Engineer: This site mixes exposed hydrocarbon with acidic, basic and amide side chains, mostly on helices, so a binder has to cover greasy surface without stranding polar groups away from water. The target is the master regulator for biofilm formation from Alicyclobacillaceae, possibly a single domain of it.

Target sequence: MQSVVQQNPILDKAQQLANLLARSEEMQRFRQAEDKINRHADAQALLFIVRAKRNAYSQTSLRHGYEHPAAVKAKAEYDDVLERIAQIPLIDEFKEAQDEVNDIVQGVLQTIVNTLASDVPVEKTEEPGDGASGGCGSCGSAGGCGRH

Starting minibinder, 75 residues: SARRRFLRNSISISRFFARLAREAGNEGKAEIFEEVADNFQVILESEDEDETEEFLREVKFDNRMATLEFLESIQ

In silico complex, binder last:
């Protein structure tokens, strides 16, 4: 009755790559920007509030539909907080650091995710060179991220 | 469209990671991946890309961070 817990060497390798990314200079700079936010109470409060407003929008949209008055109101409140955040220069540094992390992790993380989630039914792209683009994050299709 | 395909795939993959996290006993990450999947679903159902652009940016970052943190945490 010994369950052979599937040794998953893919998970071990994925963990090793995740550890390398977590110790990267880009991640360290993001953590430093995050620390600056933590020392600035107004900026920290706005980031906390935007997360709460985002969750309210998500929940009302899922329960009632995105056109329902409650979801429309929640979206407007979320957008208002986003606009207030955009006026803070310290937040700009934080967002730039997020973008640097996104840039280094998206290609590597996409490869890990594709390998780990190979059994997940996903809509396939017909592009044979998806790995070569490197700029497509978790997206399995050809650059479907839209504008940034 | 490519954007809608990306969103549908992201939902499926995020839900897969939620199951994986739950199997690993990491309920905190499982809840985060479910929230990420829900957020992708909301964006997919919205018809205005400009209205959800920053929301999508935040969800993608949260997804990537949760994935890295989960992978660091496994056994």
């Amino acid at each position: 009755m010994q369950s052979v817990v599937q040794q998953n060497p893919i998970l071990d390798k994925a963990q090793q790559l995740a550890n390398l990314l977590a110790r990267s200079e880009e991640m360290q700079r993001f953590r430093q920007a995050e620390d600056k936010i933590n020392r600035h109470a107004d900026a920290q409060a706005l980031l906390f509030i935007v997360r709460a407003k985002r969750n309210a929008y998500s929940q009302t949209s899922l329960r009632h539909g995105y056109e329902h008055p409650a979801a429309v109101k929640a979206k407007a409140e979320y957008d208002d907080v986003l606009e207030r955040i955009a006026q803070i220069p310290l937040i700009d540094e934080f967002k730039e650091a997020q973008d640097e992390v996104n840039d280094i992790v998206q290609g590597v993380l996409q490869t890990i995710v594709n390998t780990l989630a190979s059994d997940v039914p996903v809509e396939k792209t017909e592009e044979p060179g998806d790995g070569a683009s490197g700029g497509c994050g978790s997206c399995g299709s050809a650059g479907g991220c839209g504008r940034h | 469209s490519a954007r809608r395909r990306f969103l549908r795939n992201s939902i499926s993959i995020s839900r897969f990671f939620a199951r994986l996290a739950r199997e690993a006993g990491n309920e905190g990450k499982a809840e985060i991946f479910e929230e990420v999947a829900d957020n992708f679903q909301v964006i997919l159902e919205s018809e205005d890309e400009d209205e959800t652009e920053e929301f999508l940016r935040e969800v993608k970052f949260d997804n990537r961070m949760a994935t890295l943190e989960f992978l660091e945490s496994i056994q």

Analyst: Every structure and outcome here is a computational prediction, and none comes from an assay. The binder meets the target with three helices. Each step makes one or more substitutions in the incumbent, the best binder so far, and is judged against it.

Engineer: What does Arg57Leu do in helix 3?

Analyst: It is predicted to destabilize the complex severely and is dropped. Arg57 forms a salt bridge with target Asp99 and hydrogen bonds to target Gln98 and the Lys95 backbone. A leucine side chain can do neither. It finds no lasting contact, and the pose shifts.

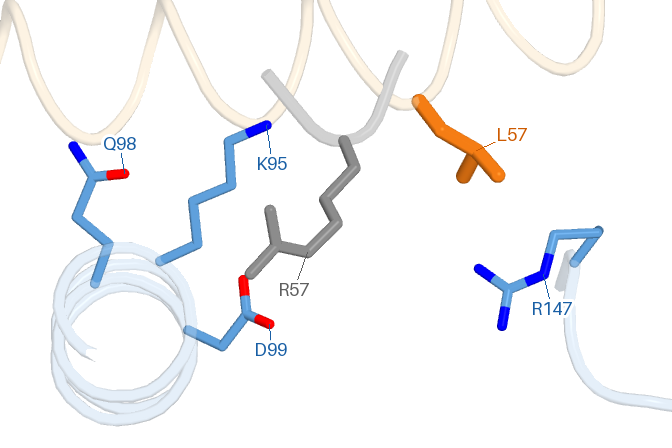
Arg57Leu, with the old side chain gray, the new one orange, and target residues including Lys95, Gln98 and Asp99 blue. Only one of the repeated predictions is pictured each time, with dashes for its possible hydrogen bonds; some don't hold up in repeat predictions, and the text doesn't count them.

Engineer: And Arg57Gln+Asp62Gln+Thr67Phe?

Analyst: That is far inferior by the score. In a shifted pose, Phe67 lies against target Leu109, Ile112 and Leu116, but the glutamines give up salt bridges to target Asp99 and Arg54. The lost charge pairs probably outweigh the added packing, though this step cannot apportion the blame.

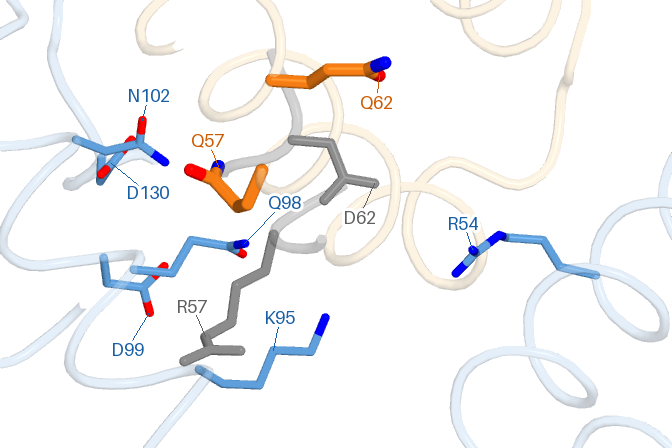
Arg57Gln+Asp62Gln near target Arg54, Lys95, Gln98, Asp99 and Asn102.

Engineer: How about Arg57Ala+Phe61Gly+Glu72Arg?

Analyst: The modelled interface deteriorates, so the incumbent stays. Ala57 loses the arginine's polar network, and Gly61 has no ring to cover target Phe30, Gln98 and Val101. Arg72 pairs with target Glu34, but the binder sits in a different pose, which makes individual effects hard to read.

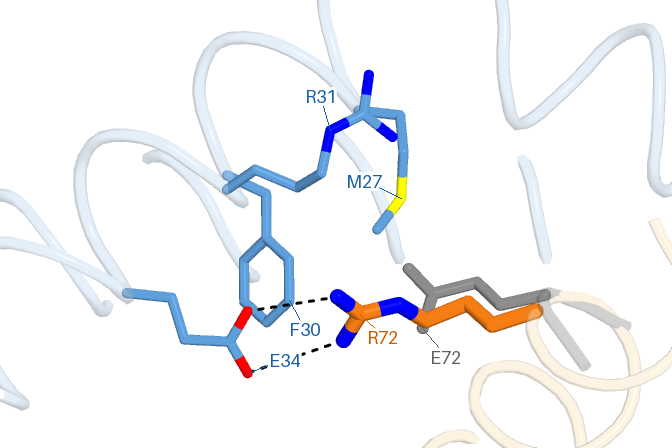
Glu72Arg near target Met27, Phe30, Arg31 and Glu34, with the old binder laid onto the new pose.

Engineer: What comes of Ile13Val+Glu58Phe+Arg64Met?

Analyst: The set is predicted to be damaging and is not kept. Val13 still meets target Val113 and adds Leu116. Phe58 rests on target Arg54 without the former salt bridge, while Met64 makes hydrophobic contacts but loses the hydrogen bond to target Asn102. The pose shifts, and salt bridges to target Lys75 and Lys95 also disappear, so the cost may be widely spread.

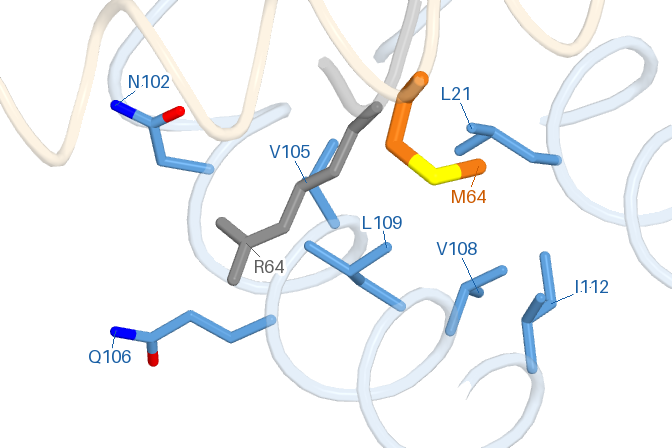
Arg64Met among target Leu21, Asn102, Val105, Gln106 and Leu109.

Engineer: And Glu58Leu+Arg64Ser+Glu72Leu?

Analyst: This is superior by the score and becomes the incumbent. Leu58 gives up the salt bridge to target Arg54 and only grazes the surface. The small Ser64 keeps a hydrogen bond to target Asn102 and adds one to Gln106, while Leu72 covers target Ala18 and Asn19. The pose shifts, bringing binder Leu68 onto target Val105. Helix 3 may seat better, but no single substitution can take the credit.

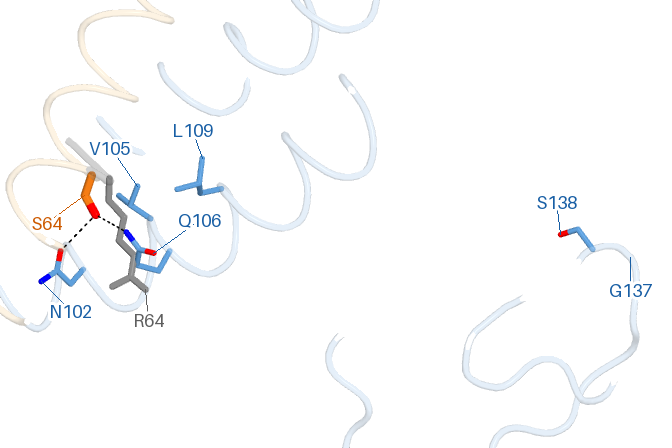
Arg64Ser beside target Asn102, Val105, Gln106 and Leu109.

Engineer: What does Glu45Asp do in helix 2?

Analyst: It is predicted to be tolerated, without gain, so Glu45 stays. The shorter acid no longer reaches target Tyr66, which suggests that this contact contributes little.

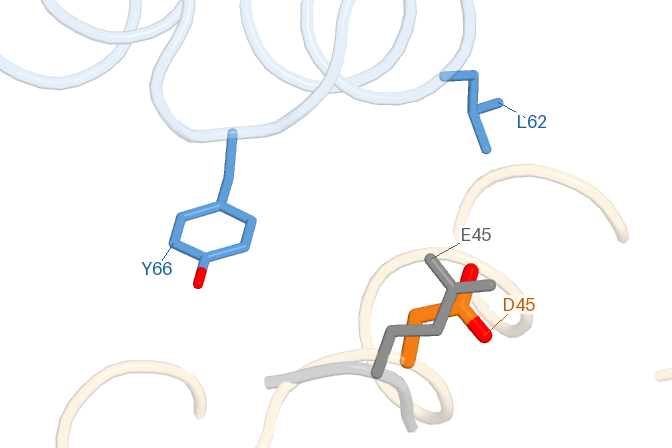
Glu45Asp near target Leu62 and Tyr66.

Engineer: What about Arg57Asp?

Analyst: The modelled interface deteriorates sharply. Aspartate loses the arginine's bonds to target Gln98 and Asp99, and packing on target Arg54, Tyr57 and Tyr78 thins elsewhere. A short negative side chain is presumably a poor partner for the acidic Asp99, even with target Lys95 nearby.

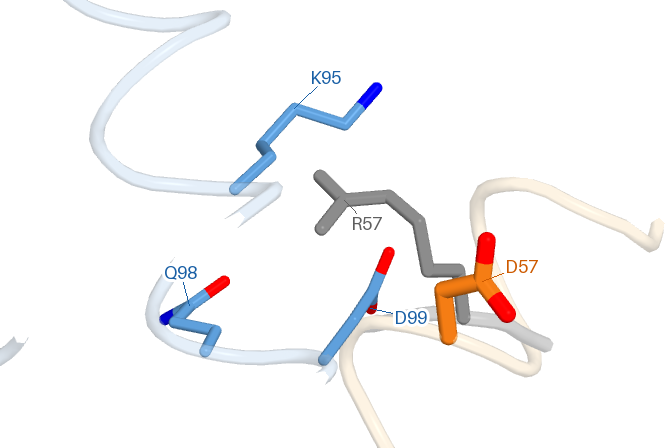
Arg57Asp with target Lys95, Gln98 and Asp99.

Engineer: And Arg57Gln on its own?

Analyst: It is predicted to be very damaging, and Arg57 remains. Glutamine can donate hydrogen bonds, yet here it merely brushes target Asn102, and helix 2 loses some packing too. Since hydrophobic, acidic and neutral polar replacements all fare badly alone, the likely requirement is arginine's reach combined with its positive charge.

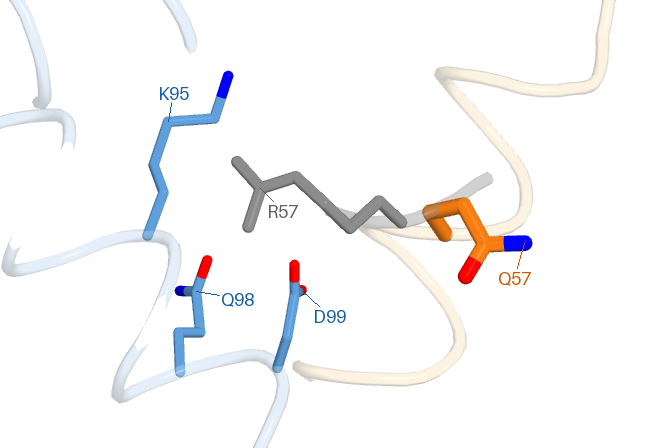
Arg57Gln with target Lys95, Gln98 and Asp99.

Engineer: How does Asp38Gly fare?

Analyst: It is inferior by the score and is discarded. Asp38 leans on target Leu62, whereas glycine holds no contact, and binder Val42 also comes off target Tyr57. Besides removing a side chain, glycine frees the backbone, which may loosen helix 2.

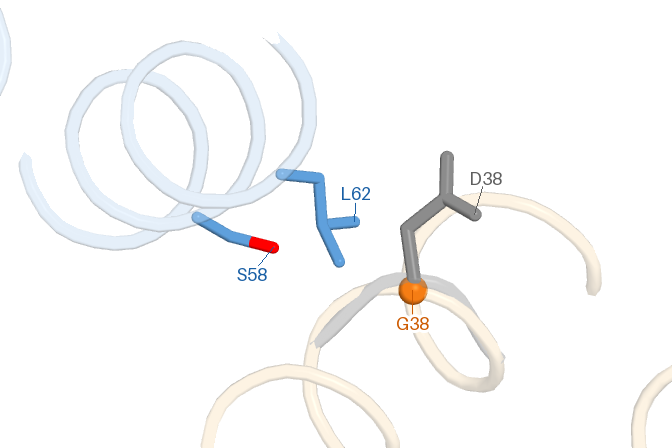
Asp38Gly beside target Ser58 and Leu62.

Engineer: What happens with Leu68Met?

Analyst: The modelled interface is about as good as before, and Leu68 stays. Methionine occupies the same patch of target Ala18, Leu21 and Val105, and also reaches Ala22. This nonpolar surface seems content with either side chain.

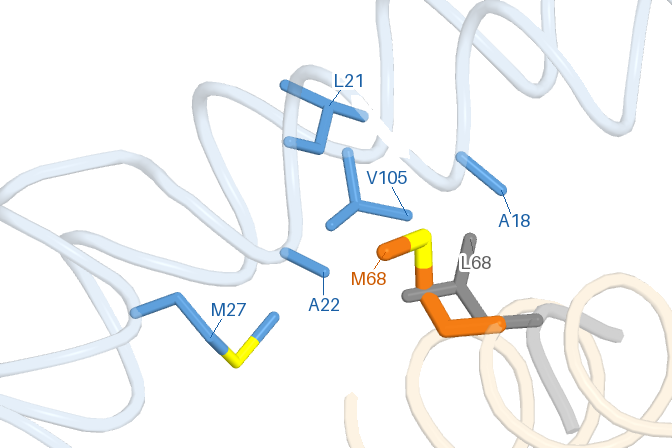
Leu68Met among target Ala18, Leu21, Ala22, Met27 and Val105.

Engineer: And Val59Thr, in helix 3?

Analyst: It is predicted to stabilize the complex and is carried forward. Valine simply rests against target Arg54. Threonine has nearly the same shape, but swaps a methyl for a hydroxyl that hydrogen bonds to that arginine. Binder Leu58 also gains contact with target Arg51. The benefit plausibly comes from giving a charged group a polar partner without adding bulk.

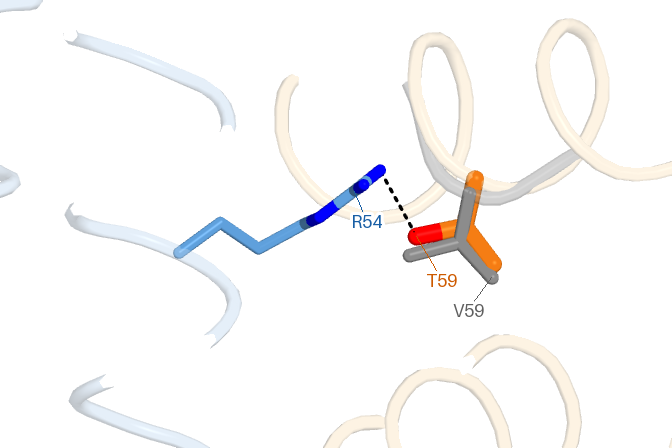
Val59Thr beside target Arg54.

Engineer: What about Phe55Met, one turn away?

Analyst: The modelled interface improves, and Met55 joins the incumbent. Both side chains nestle against target Arg54, Tyr57 and Tyr78, so those contacts do not explain the difference. Flexible methionine may fit more comfortably than a rigid ring, and binder Val42 does regain a contact with target Tyr66 that slips away in the previous step.

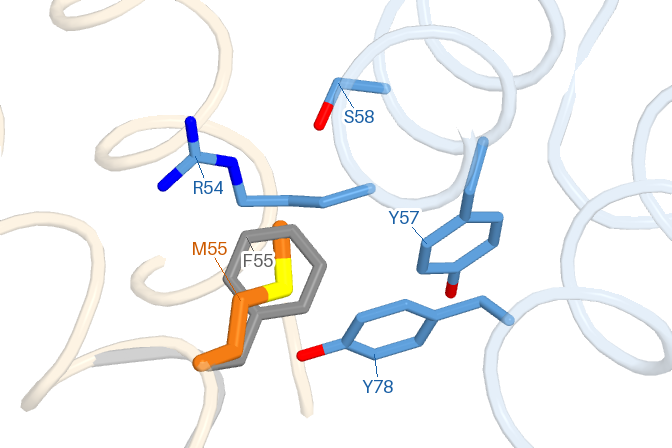
Phe55Met among target Arg54, Tyr57, Ser58 and Tyr78.

Engineer: What follows from Phe16Arg+Arg57Ala+Leu71Phe?

Analyst: Together they are predicted to destabilize the complex greatly, and none is kept. Arg16 loses the ring's contact with target Val120, and Ala57 abandons target Gln98 and Asp99. Phe71 reaches target Leu11, Ala14 and Ile112 in a shifted pose. Earlier steps make the loss of Arg57 the main suspect, but the other substitutions are not tested separately.

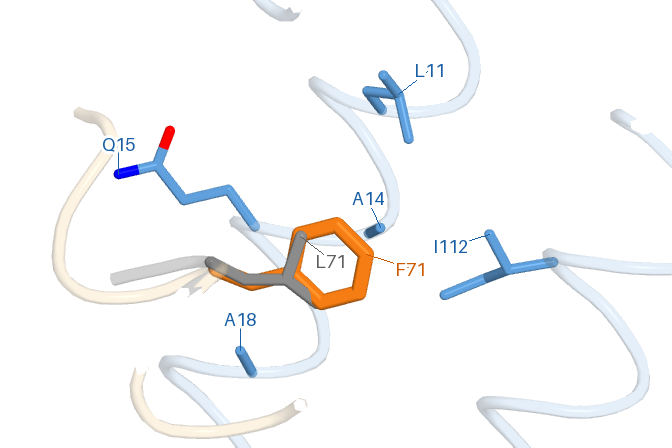
Leu71Phe near target Leu11, Ala14, Gln15, Ala18 and Ile112.

Engineer: And Asn39Met+Met55Ser+Asn63Phe?

Analyst: That design is far inferior by the score. Met39 loses the asparagine's hydrogen bonds to target Asn55 and Ser58. Ser55 still touches target Tyr78 but no longer covers Arg54 or Tyr57, and Phe63 trades a hydrogen bond to target Gln106 for contact with Leu109. The bond from binder Thr59 to target Arg54 goes too. Lost packing and lost polar pairing may both contribute.

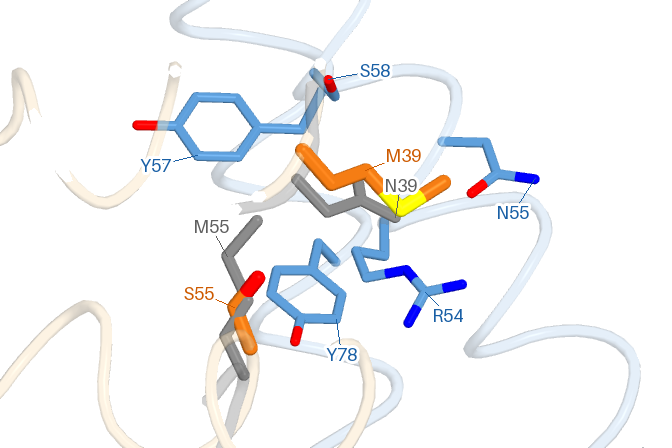
Asn39Met+Met55Ser with target Arg54, Asn55, Tyr57, Ser58 and Tyr78.

Engineer: How does Asn39Tyr compare with the incumbent?

Analyst: It is about level by the score, so Asn39 stays. Tyrosine spreads over target Arg54, Asn55 and Ser58 and keeps a hydrogen bond to Asn55. Binder Glu35, Asp38 and Gln41 each lose an interaction, which may cancel whatever the ring adds.

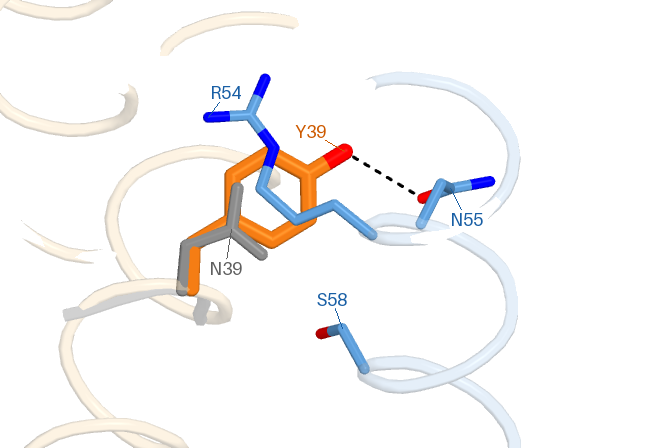
Asn39Tyr beside target Arg54, Asn55 and Ser58.

Engineer: What about Ser12Leu+Glu35Thr+Glu45Gln?

Analyst: The combination is predicted to be tolerated, but it does not displace the incumbent. The substitutions remove hydrogen bonds to the target's Pro121 backbone, Asn55 and Tyr66, respectively, although Thr35 still touches Asn55. Those bonds may be worth little more than the ones water would supply.

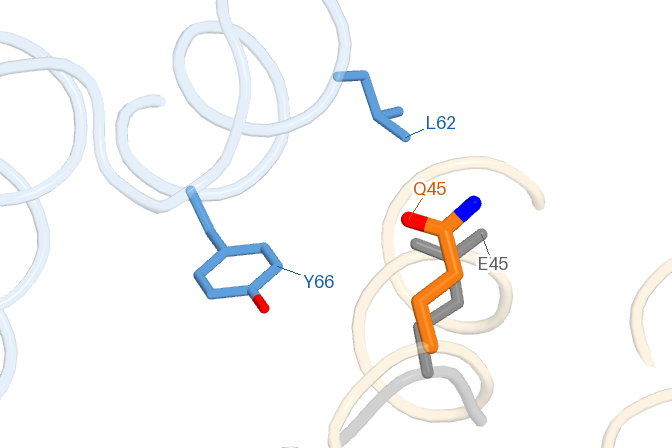
Glu45Gln near target Leu62 and Tyr66.

Engineer: And Ile13Leu, in helix 1?

Analyst: Predicted binding is essentially unchanged, and Ile13 remains. Leucine keeps the contact with target Val113 and adds Leu109, while binder Phe16 comes off target Val120. That looks like an even exchange of hydrophobic contacts.

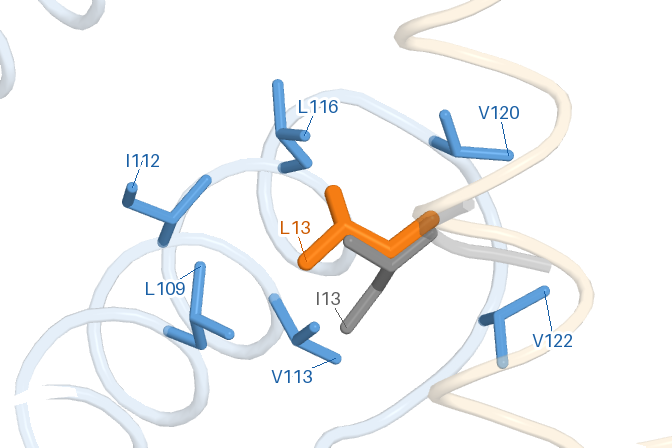
Ile13Leu among target Leu109, Ile112, Val113, Leu116 and Val120.

Engineer: What does Asn63Tyr do?

Analyst: The modelled interface neither improves nor deteriorates appreciably, so Asn63 stays. Tyrosine lies against target Leu109 in place of a hydrogen bond to Gln106. Binder Asp38 and the Arg57 backbone also lose bonds to target Gln59 and Asn102, respectively. The new packing may just repay these losses.

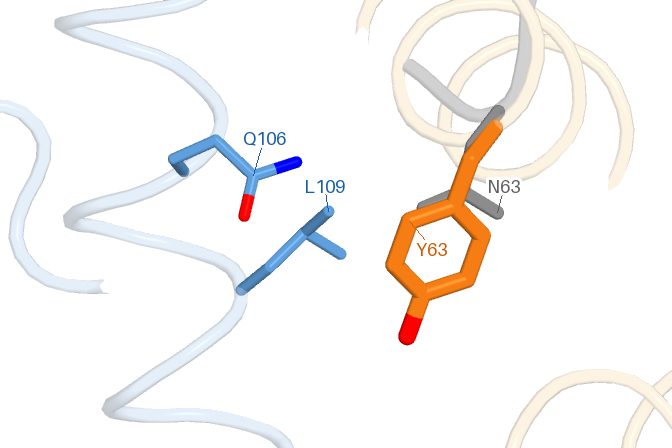
Asn63Tyr beside target Gln106 and Leu109.

Engineer: Which design is best overall?

Analyst: The one carrying Phe55Met+Glu58Leu+Val59Thr+Arg64Ser+Glu72Leu. It is far superior to the start by the score, and its interface is predicted with confidence.

Final sequence: SARRRFLRNSISISRFFARLAREAGNEGKAEIFEEVADNFQVILESEDEDETEEMLRLTKFDNSMATLEFLLSIQ

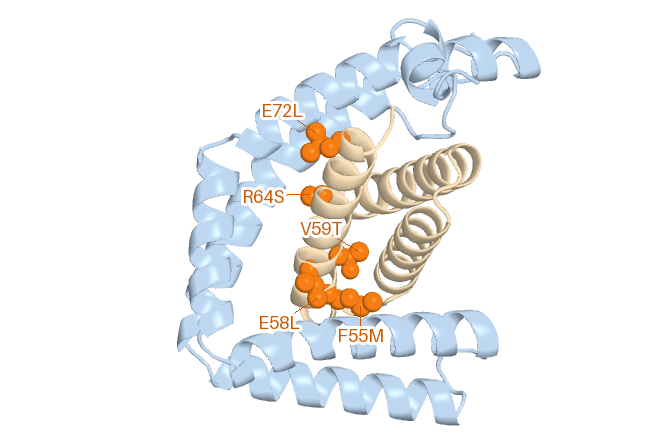
The whole final complex, with the target pale blue, the binder pale orange, and side chains that differ from the start as orange spheres.

Engineer: So what does this target want from a binder?

Analyst: The predictions favor an interface built around helix 3. The clearest preference is for arginine at binder position 57, reaching target Gln98 and Asp99. Around target Arg54, they favor methionine over phenylalanine at binder position 55 and threonine over valine at 59, each supported by a single substitution. Binder Asp62 pairs with target Arg51 and Arg54, and binder Phe61 covers target Phe30 and Val101, though neither is tested alone. Binder Leu58, Ser64 and Leu72 are predicted to be advantageous as a group.

Elsewhere there is more latitude. The target's nonpolar patches accept isoleucine or leucine at binder position 13 and leucine or methionine at 68, while binder positions 39 and 63 take asparagine or tyrosine. The predictions argue against replacing Arg57 with a shorter neutral or acidic residue, against glycine at binder position 38, and against combinations that strip both packing and hydrogen bonds from the surface around target Arg54.